How does a binder grip a surface where charged and greasy side chains lie side by side, next to a loop with exposed backbone? It must cover the hydrocarbon while leaving polar groups with partners. Here the target is a bacterial cysteine methyltransferase and the binder is a nanobody. All structures and outcomes are computed, and none has been checked by experiment.

Target sequence: MIARELILETVMRIPEGRVATYGQVARAAGLPGRARLVGKSLRGLGAESIVPWQRVLGAGGRISIPDAQTARLQRDLLQDEGVRFSGKRVLLAGQLWDEGLDD

Starting nanobody: EVQLVESGGGLVQPGGSLRLSCTASGMSFDDNMMGWYRQAPGNQRELAATIFTSGFPFYADSVKGRFTISRDKNTVYLQMNSLKPEDTAVYYCHLSEFGDGSPAGNYWGQGTQVTVSS

Structure prediction before any mutation:
């Protein structure tokens, strides 16, 4: 309950056109090591959510969502924000949020 | 069915204050965020402030330090101080519900006019 709200508040702080990994969000939320909980907390948010769940990615810029429709939505939302891809992965260089970075 | 009951608003001089309130009922989940979006004529609707069930607030940069959002269970209050003409807008109460594994619900109030003018 409180952990989910910390995660959602943290994701709200990711600026448009920037991205973060699940582990990065966990660290920024004060929950280091809880990347799976970040993923769980963002599940079920849709295109109309004010929480920008689309800005959160797997390691290496991977769209890790197993549902194909939701994965496509994430890509579309990020492209609408001007986020650049190389193949199926987001280019993290130059687009990574500057909080919660690993050591 | 989720219902949002809004109150407050009105006309005030620059530098003045107003307080908005919004009460929600009919939610299916305990976890949510409630707050206000605002829309000035000719502009897109934008977040002003929102607050989680836990009491964690979030503010747009344009209102930080001037607006304070607070919550008593399912009633939220927006205290708007040091109002400026650019704060003139229709303020819409907004509720976003969160469930374990369930889609988020999004609900809007009818809107309350806030006008800041000499």
């Amino acid at each position: 309950m409180i952990a989910r709200e910390l995660i959602l508040e943290t994701v709200m702080r990711i600026p448009e056109g920037r991205v973060a990994t699940y582990g990065q969000v966990a660290r920024a939320a004060g929950l280091p090591g809880r990347a799976r909980l970040v993923g769980k907390s963002l599940r079920g948010l849709g295109a109309e959510s004010i929480v920008p769940w689309q800005r959160v990615l797997g390691a290496g810029g991977r769209i890790s969502i197993p549902d194909a429709q939701t994965a496509r939505l994430q890509r579309d939302l990020l492209q609408d924000e001007g986020v650049r891809f190389s193949g199926k992965r987001v280019l993290l260089a130059g687009q990574l949020w500057d909080e919660g970075l690993d050591d | 069915e989720v219902q949002l009951v809004e109150s407050g608003g009105g006309l005030v001089q620059p530098g003045g204050s107003l307080r908005l309130s919004c009460t929600a009922s009919g939610m299916s989940f305990d976890d949510n965020m409630m707050g206000w979006y605002r829309q000035a004529p000719g502009n897109q609707r934008e977040l002003a402030a929102t607050i989680f069930t836990s009491g964690f607030p979030f503010y747009a940069d344009s209102v930080k330090g001037r607006f304070t959002i607070s919550r008593d269970k399912n009633t939220v209050y927006l205290q708007m101080n040091s109002l400026k003409p650019e704060d003139t807008a229709v303020y819409y109460c907004h509720l976003s519900e969160f469930g374990d594994g369930s889609p988020a619900g999004n609900y809007w109030g009818q809107g309350t006019q806030v006008t800041v003018s000499s």

Numbering is sequential along each chain, without an antibody numbering scheme. Each step mutates the parent sequence, meaning the best design so far. The first parent has no reliable predicted pose on the target.

## Step 1: H94S

Does H94S make this nanobody a better predicted binder? No, a worse one. Serine replaces a ring at the base of CDR3 with a small hydroxyl group. Neither version docks convincingly, so contacts cannot explain the drop.

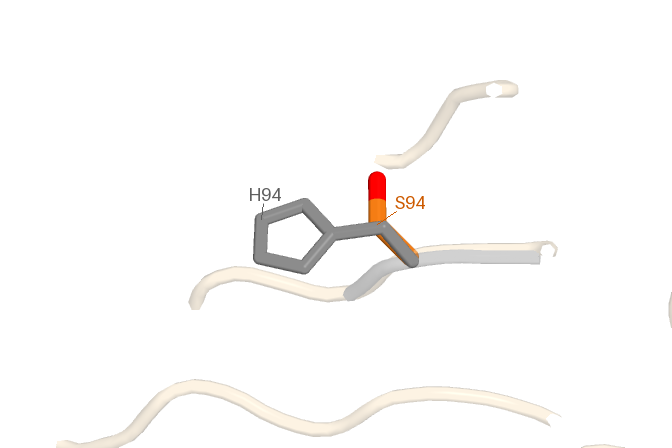
H94S, with the old binder laid onto the new pose, shows the old side chain in gray and the new in orange, while target residues, blue in these close-ups, are too distant to appear. These views use one predicted model apiece and draw its polar contacts as dashes; the discussion ignores those that don't recur across predictions.

## Step 2: N106D

Is N106D expected to increase affinity? No, a decrease is expected. A neutral CDR3 amide becomes an acid, but the pose remains too uncertain to blame a particular repulsion.

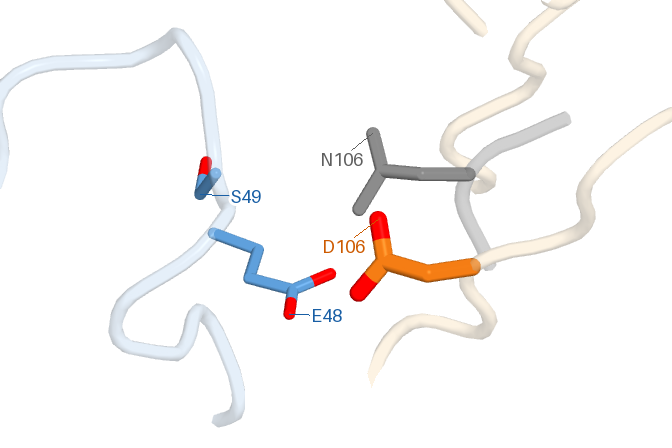
N106D is shown with target E48 and S49.

## Step 3: F52Y/T53I

Is the F52Y/T53I version predicted to bind better than the parent sequence? No, it is the poorer binder. CDR2 gains a hydroxyl at one position and loses one at the next. The placement stays unsettled, and the two effects cannot be separated.

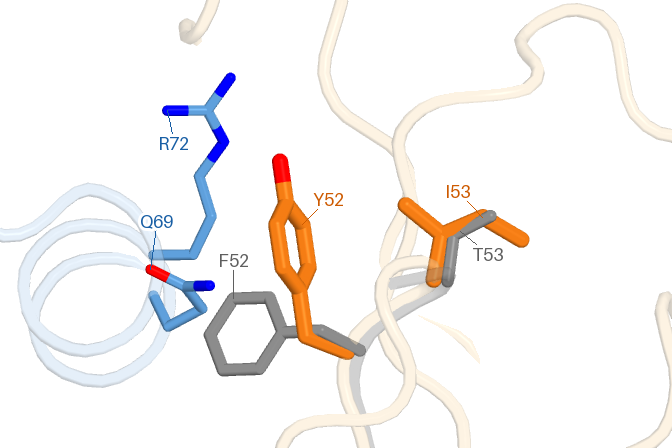
F52Y/T53I is shown with target Q69 and R72, the old binder laid onto the new pose.

## Step 4: A104H

Is predicted binding preserved in the A104H variant? No, it is reduced. A polar ring replaces a methyl group in CDR3, with no dependable interface to show why that hurts.

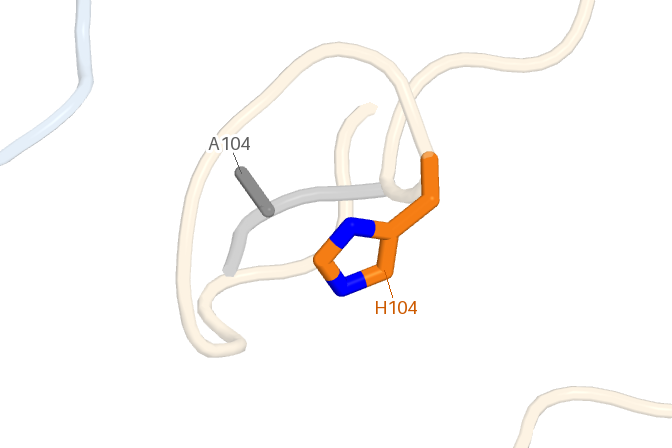
A104H is shown with the old binder laid onto the new pose and no target residue near enough to draw.

## Step 5: N32Y

Is N32Y computed to be worse at binding than the parent sequence? Yes, worse. Tyrosine adds aromatic surface to CDR1, yet the nanobody still finds no clear position, leaving the cause open.

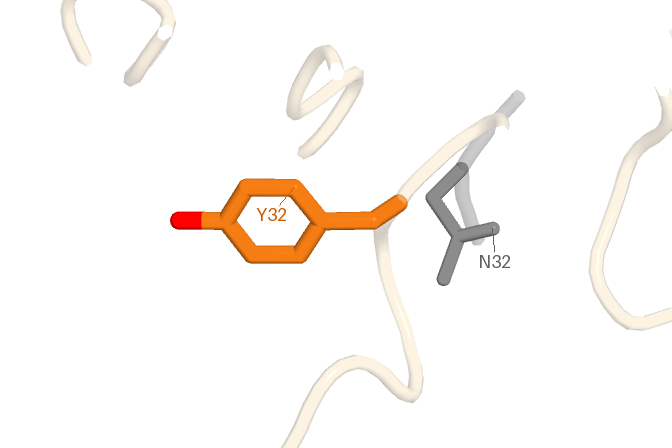
N32Y is shown with no target residue close by.

## Step 6: S96E

Would S96E bind more weakly or more strongly? Much more strongly, the prediction says, and a credible pose appears. In CDR3, E96 packs against target S49 and hydrogen bonds to both S49 and the backbone of I50. Glutamate reaches farther than serine and offers two accepting oxygens, which probably lets it anchor this target loop. S96E enters the parent sequence.

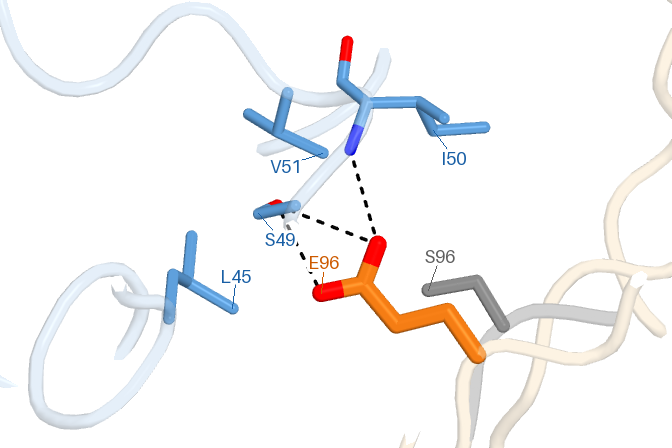
S96E is shown with target L45, S49, I50 and V51.

## Step 7: F52I/G99I

Does F52I/G99I make a better predicted binder? No, a far worse one. In the parent, F52 of CDR2 lies against E5 and L8 on a target helix, while G99 of CDR3 grazes target R4. With both isoleucines, the pose is no longer trustworthy. Losing the flat ring, crowding the glycine position, or both could be responsible.

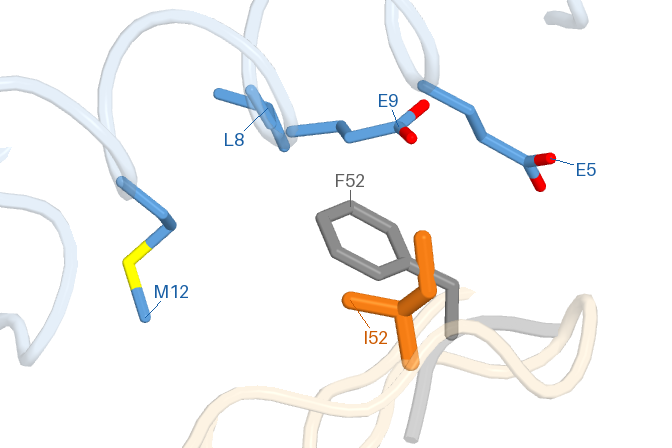
F52I is shown with target E5, L8, E9 and M12.

## Step 8: D31I/N106D

Is D31I/N106D expected to increase affinity? No, essentially no change is expected. Binder position 31, in CDR1, moves from touching target M1 to packing against R4 and E5. Meanwhile D106 only brushes target E48, where asparagine had packed, perhaps because the two acids repel. Binder S54 switches its hydrogen bond from E5 to E9, and F98 and A104 each lose some packing. Gains and losses may cancel, and the parent stays.

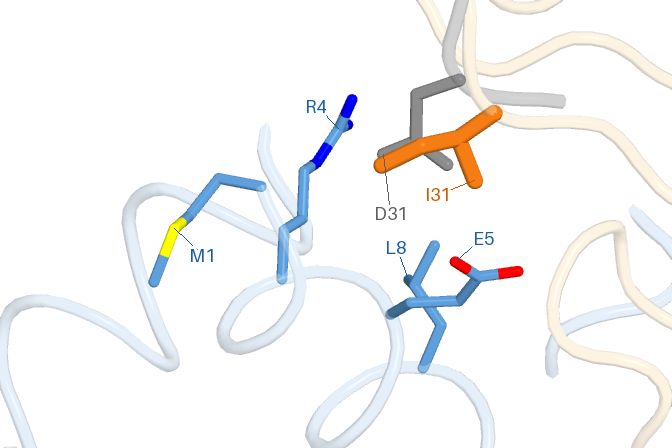
D31I is shown with target M1, R4, E5 and L8.

## Step 9: A104H

Now that the parent docks, is the A104H version predicted to be the better binder? No, it is again poorer. A104 touches target L45 and makes a backbone-to-backbone hydrogen bond with G44. Histidine packs on both and still bonds to the G44 backbone, but the pairing of main chains is gone. The larger ring may fit awkwardly, though the contacts alone do not settle this.

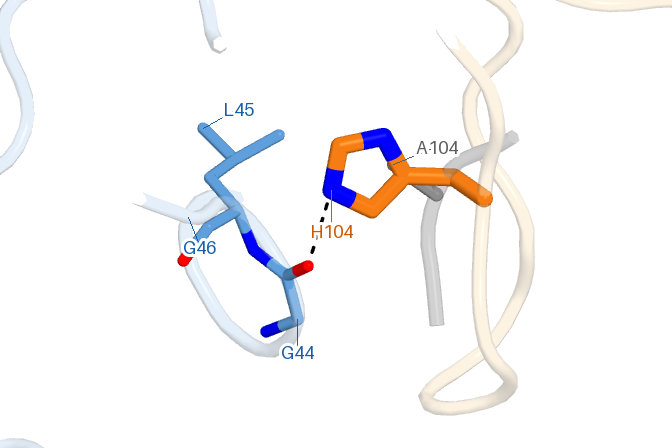
A104H is shown with target G44, L45 and G46.

## Step 10: F56T

Is predicted binding preserved with F56T? It is preserved and improved. This CDR2 position packs against target E9 before and after, so the contacts do not explain the gain. A small hydroxyl-bearing side chain is plausibly a better neighbour for a carboxylate than a greasy ring. F56T is carried forward.

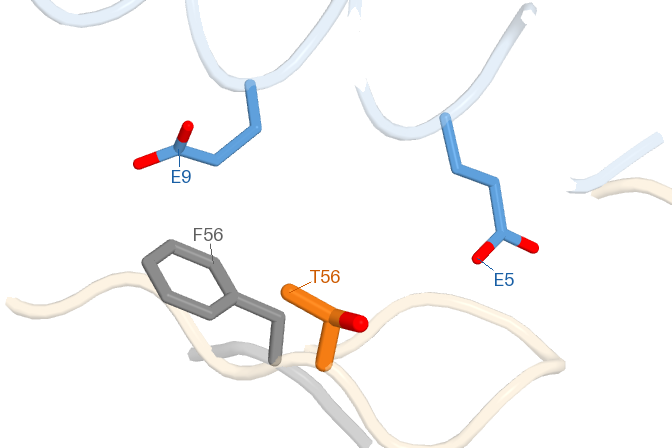
F56T is shown with target E5 and E9.

## Step 11: G99R

Is G99R computed to be worse at binding than the parent sequence? Yes, far worse. The G99 backbone hydrogen bonds to target R4, whereas arginine holds no lasting contact. Binder P103 now meets the target loop, but F52 loses E9, F98 loses L45, and A104 loses its bond to G44. Arginine may be repelled by R4. Since step 7 also replaced this glycine, a need for its small size or flexibility would fit both results.

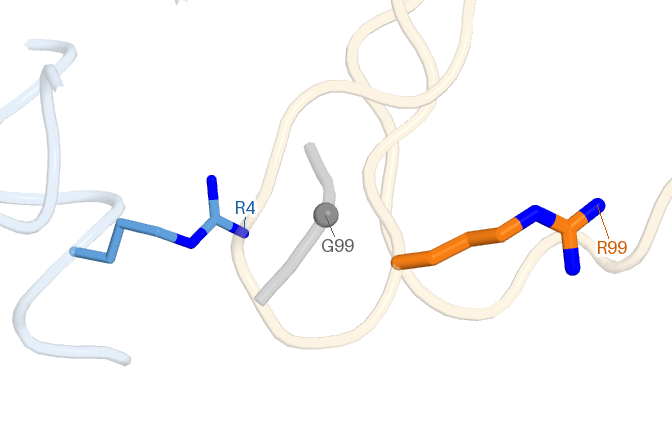
G99R is shown with target R4.

## Step 12: H94W

Would H94W bind more weakly or more strongly? More weakly, by prediction. H94 has no persistent target contact in this parent, and tryptophan adds packing on target I50. An extra contact need not help: the bulky ring may disturb the base of CDR3. Serine also fared worse, so histidine may simply fit the nanobody better.

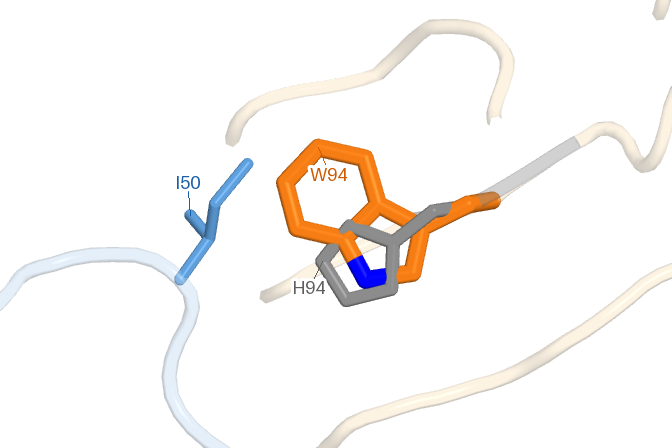
H94W is shown with target I50.

## Step 13: D31I/N106Q

Does D31I/N106Q make a better predicted binder? Yes, it does. D31 bonds to the backbone of target M1 but sits near the like-charged E5. Isoleucine gives up that bond, removes the repulsion and packs along R4 and E5. Q106 keeps asparagine's packing on target E48 and adds a hydrogen bond to its backbone. Binder S54 also gains packing on E5, and the F98 backbone bonds to R4.

Both mutations are kept, and neither can take sole credit. The contrast with step 8 hints that a neutral residue suits position 106, although the parent has changed in between.

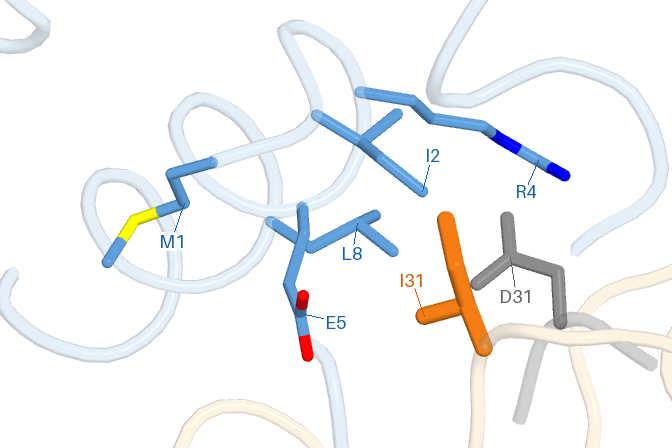
D31I is shown with target M1, I2, R4, E5 and L8.

## Step 14: T53D

Is T53D expected to increase affinity? No, it should stay about the same. The T53 backbone in CDR2 bonds to target E5, while aspartate loses that bond and brings a like charge close. Binder S54 loses a backbone bond and packing with E5, and A104 its bond to G44. The contacts do not explain why this costs so little. The parent keeps threonine.

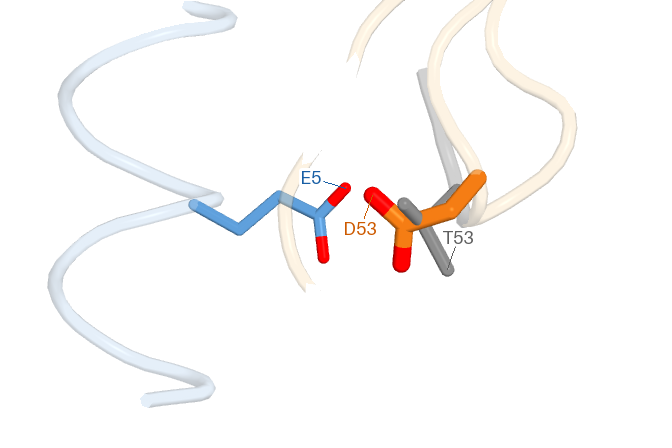
T53D is shown with target E5.

## Step 15: F52V

Is the F52V version predicted to bind better than the parent sequence? No, they are on par. F52 spans target E5, L8, E9 and M12, while valine reaches only the glutamates. Binder M33 picks up L8 and V51, and L47 meets I50, perhaps offsetting this and the contacts lost by T53, H94 and A104. F52 stays, but this tolerance points toward G99I as the likelier problem in step 7.

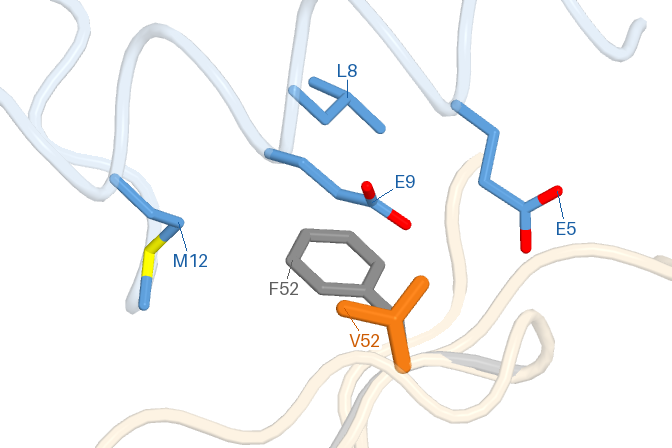
F52V is shown with target E5, L8, E9 and M12.

## Step 16: F58W

Is predicted binding preserved with F58W? Yes, it is essentially unchanged. In CDR2, F58 touches target E9, M12 and R13, whereas tryptophan touches only M12. Binder S54 and A104 each lose a contact too. Covering the greasy M12 may be what counts here, and the parent keeps F58.

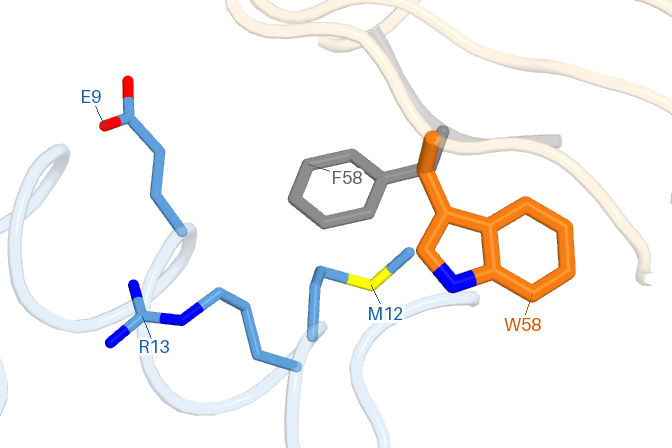
F58W is shown with target E9, M12 and R13.

## Step 17: Q106Y

Is Q106Y computed to be worse at binding than the parent sequence? No, it is better. Tyrosine trades glutamine's hydrogen bond to the target E48 backbone for one to the G46 backbone, and packs on S49 as well as E48. Framework residue L47 also gains contact with target I50. A broad ring with a polar tip seems well matched to this loop, and Q106Y is kept.

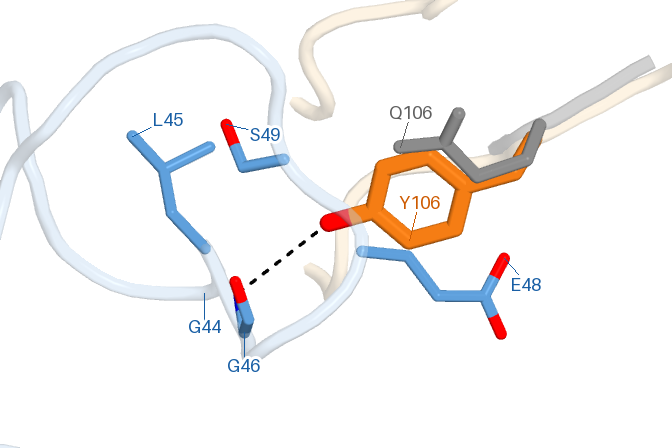
Q106Y is shown with target G44, L45, G46, E48 and S49.

## Step 18: M33Y/Y106H

Would M33Y/Y106H bind more weakly or more strongly? Much more weakly, the model suggests. In CDR1, Y33 keeps methionine's packing on target M12 and I50 and adds V51. H106 retains E48 but loses S49 and the bond to G46. Binder F52 also leaves M12, and the T53 and S54 backbones release E5. Tyrosine may push CDR2 off the helix while histidine falls short along the loop, but their shares are unknown.

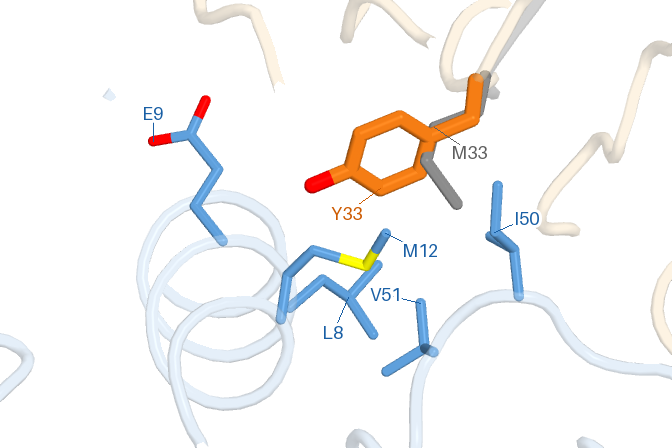
M33Y is shown with target L8, E9, M12, I50 and V51.

## The resulting design

The best design comes from step 17 and differs from the start by D31I/F56T/S96E/N106Y. It has a confidently modelled interface and is predicted to bind far better than the starting nanobody.

Final sequence: EVQLVESGGGLVQPGGSLRLSCTASGMSFDINMMGWYRQAPGNQRELAATIFTSGTPFYADSVKGRFTISRDKNTVYLQMNSLKPEDTAVYYCHLEEFGDGSPAGYYWGQGTQVTVSS

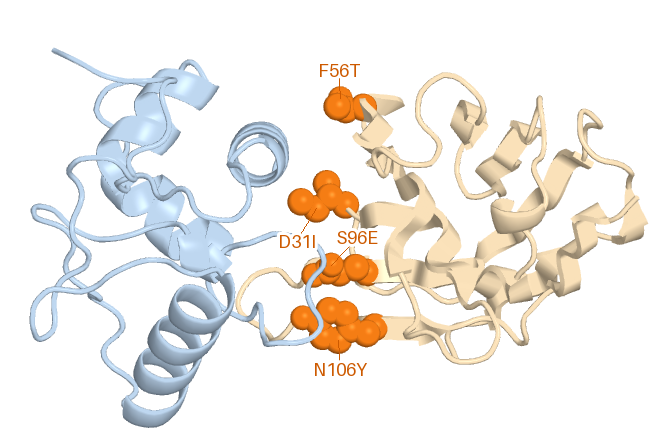
The final complex shows the target in pale blue, the binder in pale orange and the side chains changed from the start as orange spheres.

## What this target wants

At the target's G44 to V51 loop, the predictions favor hydrogen-bonding side chains with reach: glutamate at binder position 96 for S49 and the I50 backbone, and tyrosine at 106 for the G46 backbone. A small A104 pairs its main chain with G44.

Along the target helix, they favor glycine at 99 beside R4 and small polar residues facing the glutamates, with binder S54 and T56 both bonding to E9. Isoleucine at 31 lies along R4 and E5, though it was never tested alone.

Between these polar anchors, binder M33, F52, F58 and F98 cover the hydrophobic patch of target L8, M12, L45, I50 and V51, while Y37, L47, T50 and H94 surround I50. Positions 52 and 58 tolerate some change in size.

The predictions argue against replacing G99 with a large residue, enlarging position 94 or 104, or combining M33Y with Y106H. Acids introduced near target E5 or E48 bring no predicted benefit.